A nanobody against a ubiquitin-like protein from Rummeliibacillus

The target, a ubiquitin-like domain-containing protein from Rummeliibacillus, was represented by this sequence: MNHKRVTIDFMQSGGGNYDIAISQKMTVKQLLQSLAASLHTSIDLNSVIKLPLKQKTMMPEDRFMDYSISNGELLVVYSEQDKKGES

The starting nanobody, numbered sequentially rather than by an antibody scheme, was: EVQLVESGGGLVQPGGSLRLSCAASGRTDSISAMAWFRQAPGQEREFVAGIIFVDGRTLYADSVRGRFTNSRDNSKNTLYLQMNSLRAEDTAVYYCAAALVVIYSLLDNPKADWYWGQGTLVTVSS

Folding the sequences together gives this model.
Amino acid sequence: MNHKRVTIDFMQSGGGNYDIAISQKMTVKQLLQSLAASLHTSIDLNSVIKLPLKQKTMMPEDRFMDYSISNGELLVVYSEQDKKGES
Amino acid sequence: EVQLVESGGGLVQPGGSLRLSCAASGRTDSISAMAWFRQAPGQEREFVAGIIFVDGRTLYADSVRGRFTNSRDNSKNTLYLQMNSLRAEDTAVYYCAAALVVIYSLLDNPKADWYWGQGTLVTVSS
């Protein structure tokens, strides 16, 4: 229950996607910090995570446990630049 | 943050057994996997065994498969390594490690964001 297996997707910033296991007690920012370290890359820690299947957006301080995350959930990362969109 | 404390190391004859324990404290609810690594003198640290918490999947290095058993007590956040049929080449400092996030494409070499214990020495002497 506490842990979920999800896919995190960085395609909006030109990155790949990754199959990961996380604790639902983590915040978005904590997850991105851990991924930046593990992937040896820079990640915008102010990014938001969109949950397309739930039509929700998680802010950096939000915890996954507060959003009813399912195993198999898709997490799409949007950086500050991505949040501005095409407009 | 997470703190890890290993115990159970010691001197044992070839063919003997030891059981290592690793107690986790701190932000233990954020841990998604725990593992044992070992380092012999003059060698790089190598993966021994691991458990992924989401599904309980266990992984073993080929050199220890069938001889070592990794297990976890969920209520105590304690990882155990039962080491049977010990050989001289098992002599090493054994380190407990914990990961906040598991990246499945990087399972056998996850070091960048892992927490590490101070290690416990296992000596197998003929």
């Amino acid at each position: 229950m506490n842990h979920k297996r999800v896919t995190i997707d960085f395609m909006q910033s030109g990155g790949g996607n990754y199959d990961i296991a996380i604790s639902q007690k983590m915040t978005v920012k904590q997850l991105l910090q851990s991924l930046a370290a593990s992937l040896h890359t820079s990640i915008d820690l102010n990014s938001v995570i969109k949950l397309p299947l739930k039509q929700k957006t998680m802010m950096p301080e939000d915890r996954f446990m507060d959003y009813s995350i399912s195993n198999g959930e898709l997490l799409v990362v949007y950086s500050e630049q991505d949040k501005k969109g095409e407009s | 943050e997470v703190q890890l404390v290993e115990s159970g190391g010691g001197l044992v004859q070839p063919g003997g057994s030891l059981r290592l324990s690793c107690a986790a404290s701190g932000r233990t609810d954020s841990i998604s996997a725990m593992a044992w690594f070992r380092q012999a003198p003059g060698q790089e640290r190598e993966f021994v065994a691991g458990i992924i918490f989401v599904d309980g999947r266990t992984l073993y290095a080929d050199s220890v498969r069938g001889r070592f058993t990794n297990s976890r007590d969920n209520s105590k956040n304690t990882l155990y390594l039962q080491m049977n049929s010990l050989r001289a080449e098992d002599t090493a400092v054994y380190y407990c490690a914990a990961a906040l996030v598991v990246i499945y494409s990087l399972l056998d070499n996850p070091k960048a964001d892992w927490y590490w214990g101070q290690g416990t020495l296992v000596t197998v002497s003929s």

The site spanned the target's strand from Tyr18 to Ser23, its helix residues from Leu31 to Leu39, and its N-terminal segment. The binder's CDR3 paired with the strand through backbone hydrogen bonds and packed Val101 and Ile103 between strand and helix, while CDR1 and CDR2 lay against target His3 and its surroundings.

All structures and binding effects described here were computed, and none was checked by experiment. Each trial made one or two swaps in the best design up to that point, called the reference.

The first trial combined p.Arg57Lys and p.Val102Ala. Binder Arg57, in CDR2, lay near the like charge of target Arg5, while Val102, in CDR3, packed against target Ala21 and shared a backbone hydrogen bond with it. The pair outperformed the starting design in silico and became the reference. Lys57 had no steady contact, and Ala102 kept only the backbone bond. Binder Asp55 gained a salt bridge to target Arg5, and binder Ser32 moved its hydrogen bond from the backbone of target Ser23 to that of Ala21. Less repulsion or a closer fit may have helped, but neither swap could be credited alone.

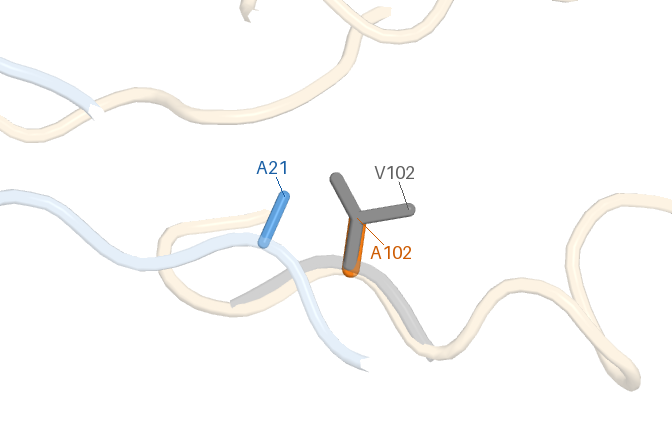
The p.Val102Ala swap beside target Ala21, with the old side chain gray, the new one orange and target residues blue. Dashes in these pictures mark polar contacts in a single prediction; a bond that most other predictions lack is treated as absent in the text.

Next came p.Ser32Phe in CDR1, replacing the serine that now packed on target Ala21 and bonded to its backbone. The result was a large predicted loss. No reliable binding pose emerged, suggesting that the space beside the strand could not hold an aromatic ring.

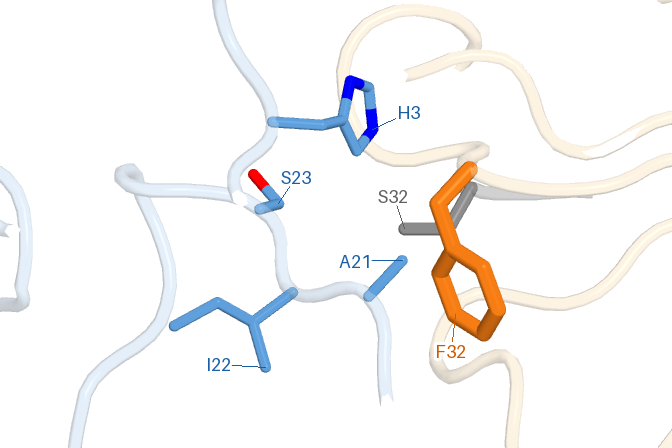
The p.Ser32Phe swap with target His3, Ala21, Ile22 and Ser23.

The p.Arg27Tyr trial changed a CDR1 residue that had no lasting contact with the target. Predicted affinity was essentially unchanged, and the reference stayed. Tyrosine also found no steady partner, as would fit a position outside the interface.

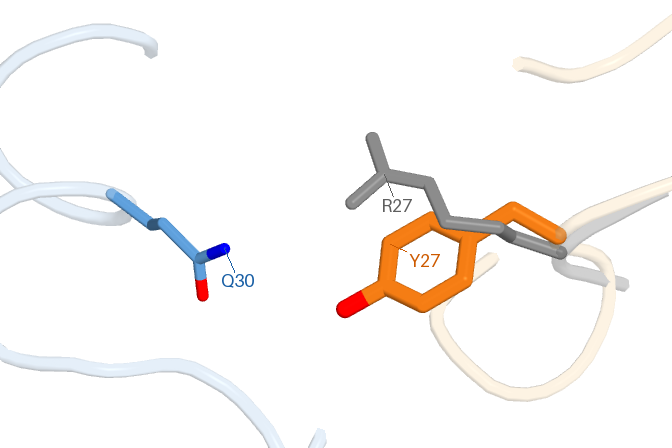
The p.Arg27Tyr swap with target Gln30.

Another trial paired p.Ser32Lys with p.Leu100Val. Binder Ser32 was bonded to target Ala21, whereas Leu100, in CDR3, only grazed target Ala21 and Met26. This variant was far inferior by the score and could not be placed on the target with confidence. A long, charged lysine may have fitted poorly against the strand, though the valine could also have contributed.

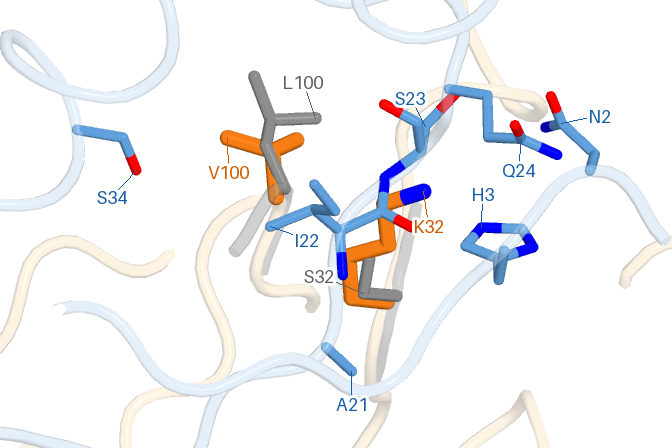
The p.Ser32Lys and p.Leu100Val variant laid onto the earlier design's pose, with target residues including His3, Ala21, Ile22 and Ser23.

In CDR2, p.Asp55Asn altered the salt-bridge partner of target Arg5. The swap was expected to reduce affinity sharply. Asn55 held no steady target contact. Because asparagine is close to aspartate in size and shape, the missing negative charge was the likely cause.

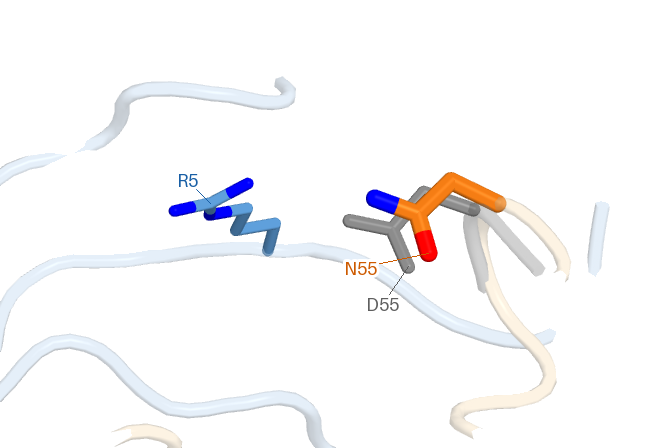
The p.Asp55Asn swap with target Arg5.

With p.Ser32Arg, the serine against target Ala21 gave way to a long, basic side chain. The variant underperformed in silico. Arg32 packed on target His3, Ala21, Ile22 and Ser23 and formed hydrogen bonds to the latter two. However, binder Asp29 and Ile31 lost their backbone bonds to target Asn2 and His3, and Asp29 stopped packing on target Lys25. The arginine apparently made its contacts by displacing its own loop, and new CDR3 contacts near the helix did not compensate.

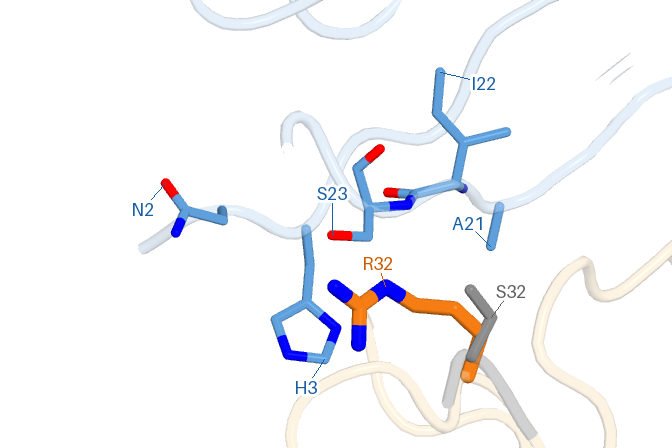
The p.Ser32Arg swap with target Asn2, His3, Ala21, Ile22 and Ser23.

The p.Leu100Ile trial exchanged the leucine that brushed target Ala21 and Met26 for its isomer. There was no clear predicted gain or loss, so it was not retained. Ile100 packed on target Met26 while binder Val101 lost contact with target Leu35, perhaps an even trade.

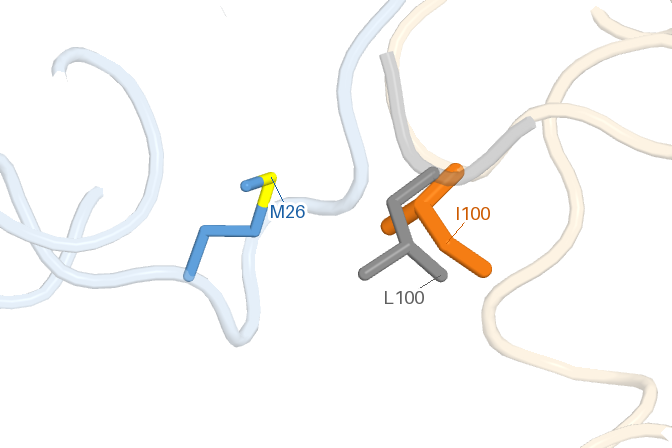
The p.Leu100Ile swap with target Met26.

In p.Ala102Tyr, a large ring was placed on the residue whose backbone paired with target Ala21. It underperformed the reference by a wide margin in silico. The backbone bond survived, but tyrosine added no packing, and the bridge from binder Asp55 to target Arg5 disappeared. Binder Asp29 and Ser32 returned to their original bonds with target Ser23. The bulk seemed to undo the arrangement reached in the first trial.

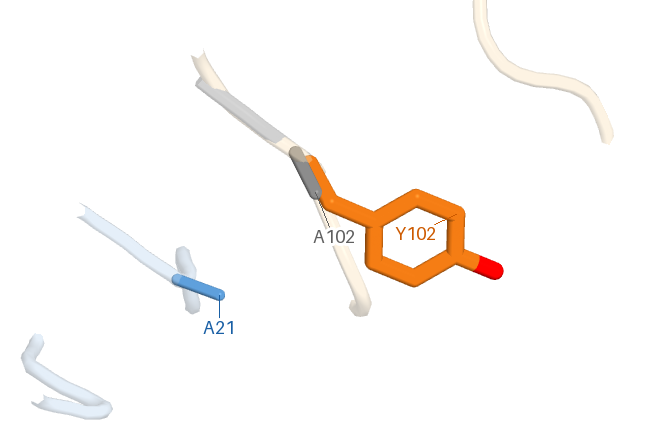
The p.Ala102Tyr swap with target Ala21.

The p.Ser32Thr swap added a methyl group to the serine bonded to target Ala21. It was expected to enhance affinity, and the variant became the reference. Thr32 lacked the serine's hydrogen bond but packed on target His3, Ala21 and Ile22, and binder Asp29 gained a backbone bond to target His3. Threonine was probably just large enough to fill the space without dislodging CDR1.

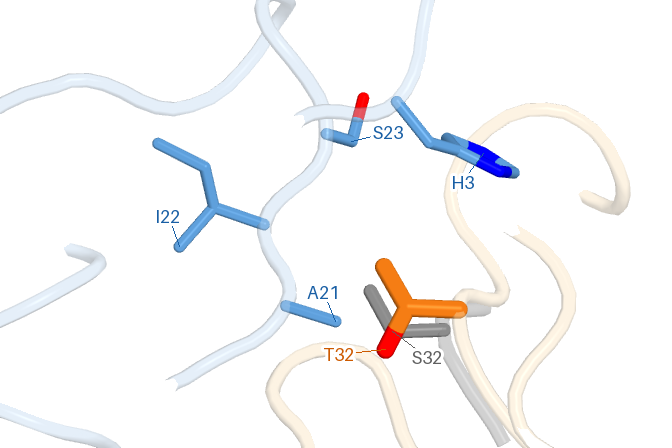
The p.Ser32Thr swap with target His3, Ala21, Ile22 and Ser23.

Farther along CDR3, p.Lys111Asp reversed the charge of a residue that packed on target Ser38. This design was superior by the score and was carried forward. Asp111 made a hydrogen bond involving the backbone with target His40. Binder Asp113 gained packing on target Ser38, and its hydrogen bond to that residue became a backbone one. The shorter, acidic side chain may have let the loop settle against the end of the helix.

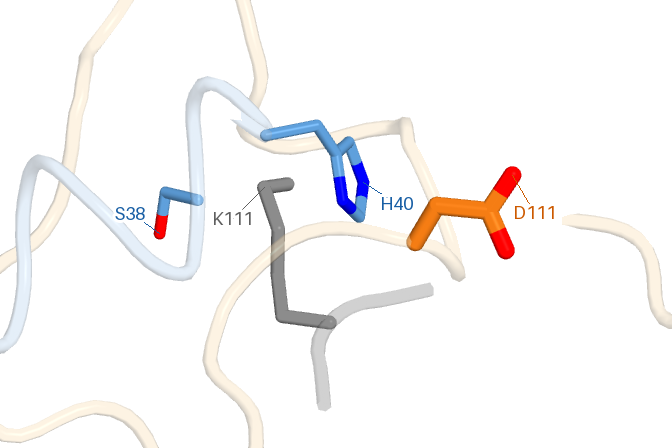
The p.Lys111Asp swap with target Ser38 and His40.

Next door, p.Ala112Gly removed a methyl group from a residue in only faint contact with target Ser38. The variant was level with the reference in silico and was set aside. Glycine kept the same marginal contact, implying that the methyl contributed little.

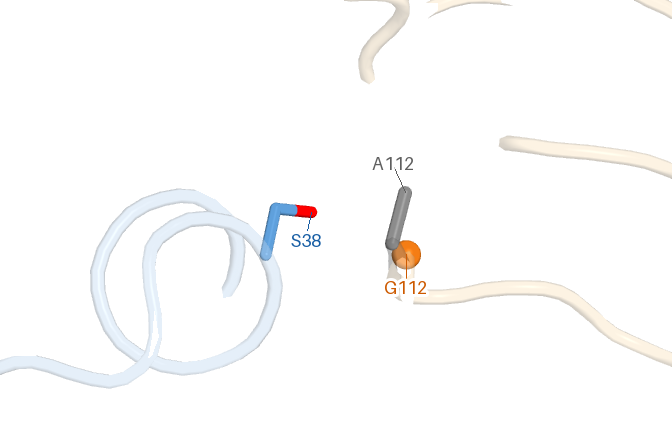
The p.Ala112Gly swap with target Ser38.

The p.Ile52Ser trial concerned a CDR2 residue that scarcely reached target Ala21. A predicted loss followed. Ser52 had no steady target contact, and binder Asp29 lost its backbone bond to target His3, although binder Val101 and Leu106 gained packing on the helix. Isoleucine may have braced the binding loops, but its own slight contact did not explain the result.

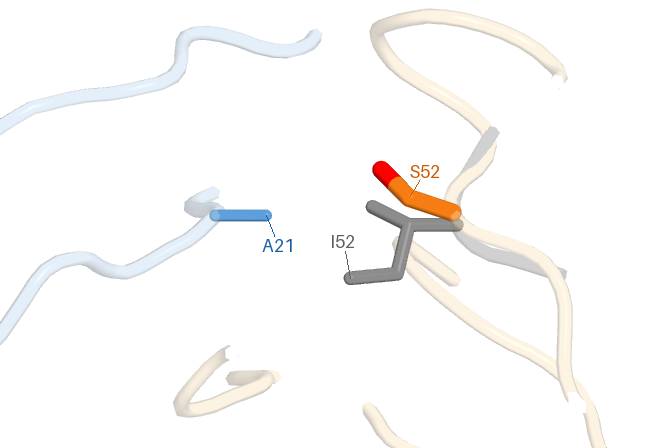
The p.Ile52Ser swap with target Ala21.

A further trial joined p.Val101Phe and p.Ala102Val. Binder Val101 sat among target Ile20, Met26, Leu31 and Ser34, and Ala102 was backbone-bonded to target Ala21. Together the swaps were expected to reduce affinity greatly. Phe101 reached target Leu35 but left Met26, while Val102 kept the backbone bond. In CDR1, Asp29 lost its bond to target His3 and its packing on Lys25, and Thr32 withdrew from target Ile22. Added bulk probably shifted the binder, though the two effects could not be separated.

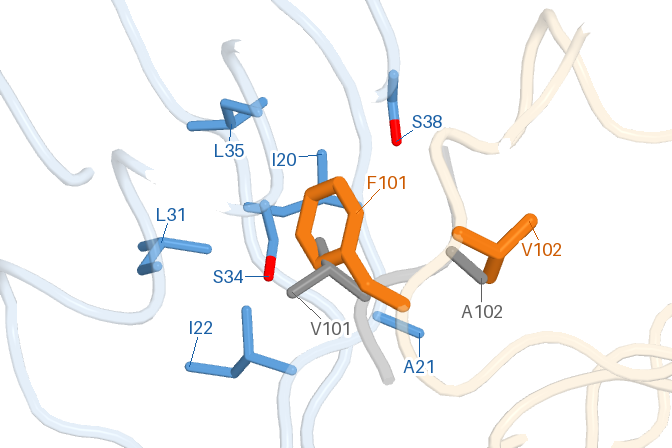
The p.Val101Phe and p.Ala102Val swaps with target residues including Ile20, Ala21, Leu31, Ser34 and Leu35.

The swaps p.Thr32Leu and p.Val54Thr were tried together. Binder Thr32 packed on target His3, Ala21 and Ile22, and Val54, in CDR2, on target Met1, His3 and Lys4. The combination proved markedly inferior by the score. Leu32 kept the same partners, but Thr54 traded target Met1 and Lys4 for Ala21. Binder Ile31 and Phe53 lost their bond and packing, respectively, with target His3. Crowding at position 32, added polarity at 54, or both may have loosened the hold on the target's N-terminus.

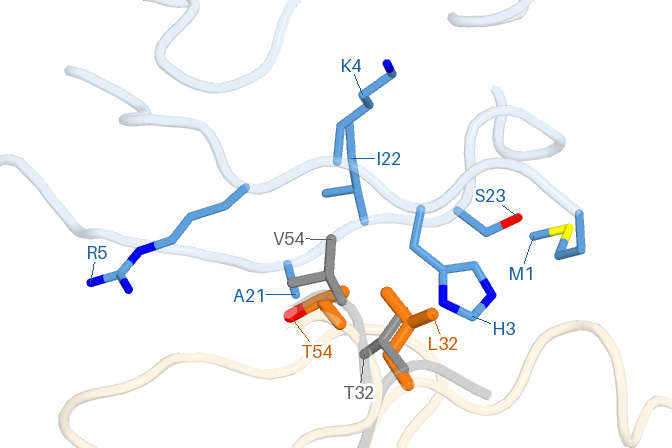
The p.Thr32Leu and p.Val54Thr swaps with target residues including Met1, His3, Lys4, Ala21 and Ile22.

The p.Asp111Ser trial neutralized the residue bonded to target His40. Predicted affinity hardly moved, and aspartate was kept. Ser111 instead packed on target Ala37 and Ser38 and hydrogen-bonded to Ser38, while binder Asp113 shifted toward target Ser34. The earlier gain at position 111 therefore probably owed more to replacing lysine with a short polar residue than to negative charge.

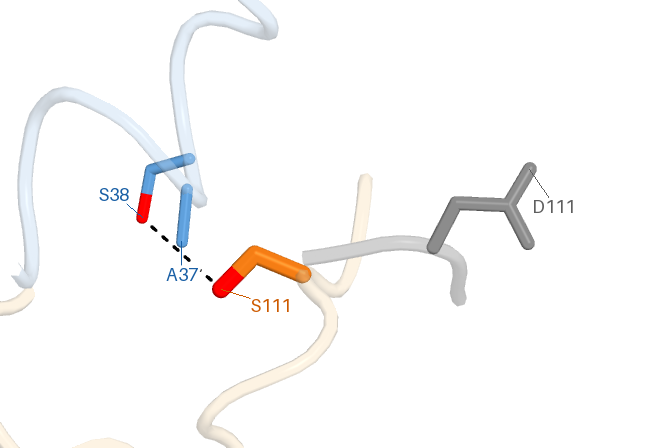
The p.Asp111Ser swap with target Ala37 and Ser38, the old binder laid onto the new pose.

In p.Asp113Tyr, the CDR3 residue replaced was hydrogen-bonded to target Ser34 and Ser38 and packed on Ala37 and Ser38. The predicted loss was large. Tyr113 made no steady contact, and binder Asp111 lost its bond to target His40. New packing by binder Trp114 on target Ala37 did not make up for this. The helix surface appeared to suit a compact hydrogen-bonding group better than a ring.

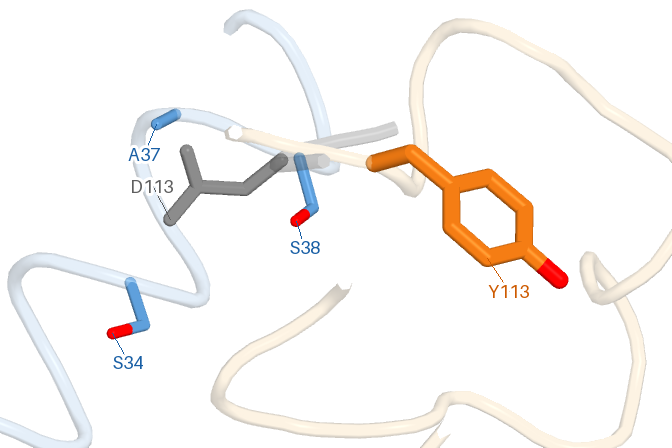
The p.Asp113Tyr swap with target Ser34, Ala37 and Ser38.

The best design overall carried p.Ser32Thr, p.Arg57Lys, p.Val102Ala and p.Lys111Asp. It far outperformed the starting nanobody in silico, and its interface was modeled with confidence. Its sequence was: EVQLVESGGGLVQPGGSLRLSCAASGRTDSITAMAWFRQAPGQEREFVAGIIFVDGKTLYADSVRGRFTNSRDNSKNTLYLQMNSLRAEDTAVYYCAAALVAIYSLLDNPDADWYWGQGTLVTVSS

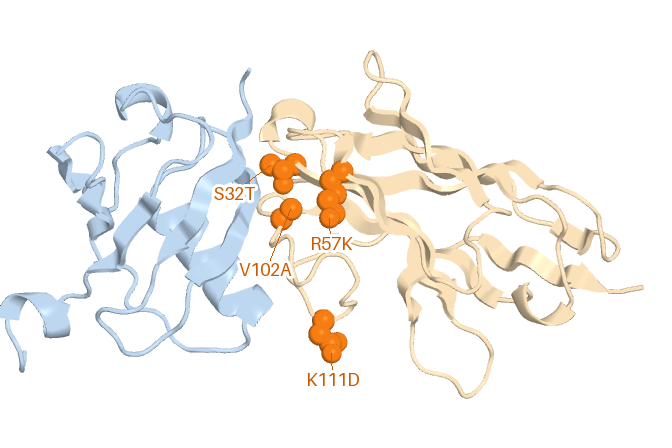
The whole final complex, with the target pale blue, the binder pale orange and side chains that differ from the start as orange spheres.

For this target, the predictions favored a CDR3 paired with the strand, through backbone bonds from binder Ala102 and Tyr104 to target Ala21 and Asp19, with aliphatic Val101 and Ile103 between strand and helix. Positions 103 and 104 were never varied, so their importance was inferred from contacts alone. Around this core, the models preferred a small residue at binder position 102, threonine at 32, and an acid at 55 facing target Arg5. At the helix they favored a short polar residue at 111 and aspartate at 113. They also supported keeping binder Ile52, along with the contacts from Asp29, Ile31, Phe53 and Val54 around target His3, while the swaps tried singly at 27, 100 and 112 mattered little. The changes to avoid, by these predictions, were long or bulky side chains at 32, a ring at 102 or 113, and loss of the charge at 55.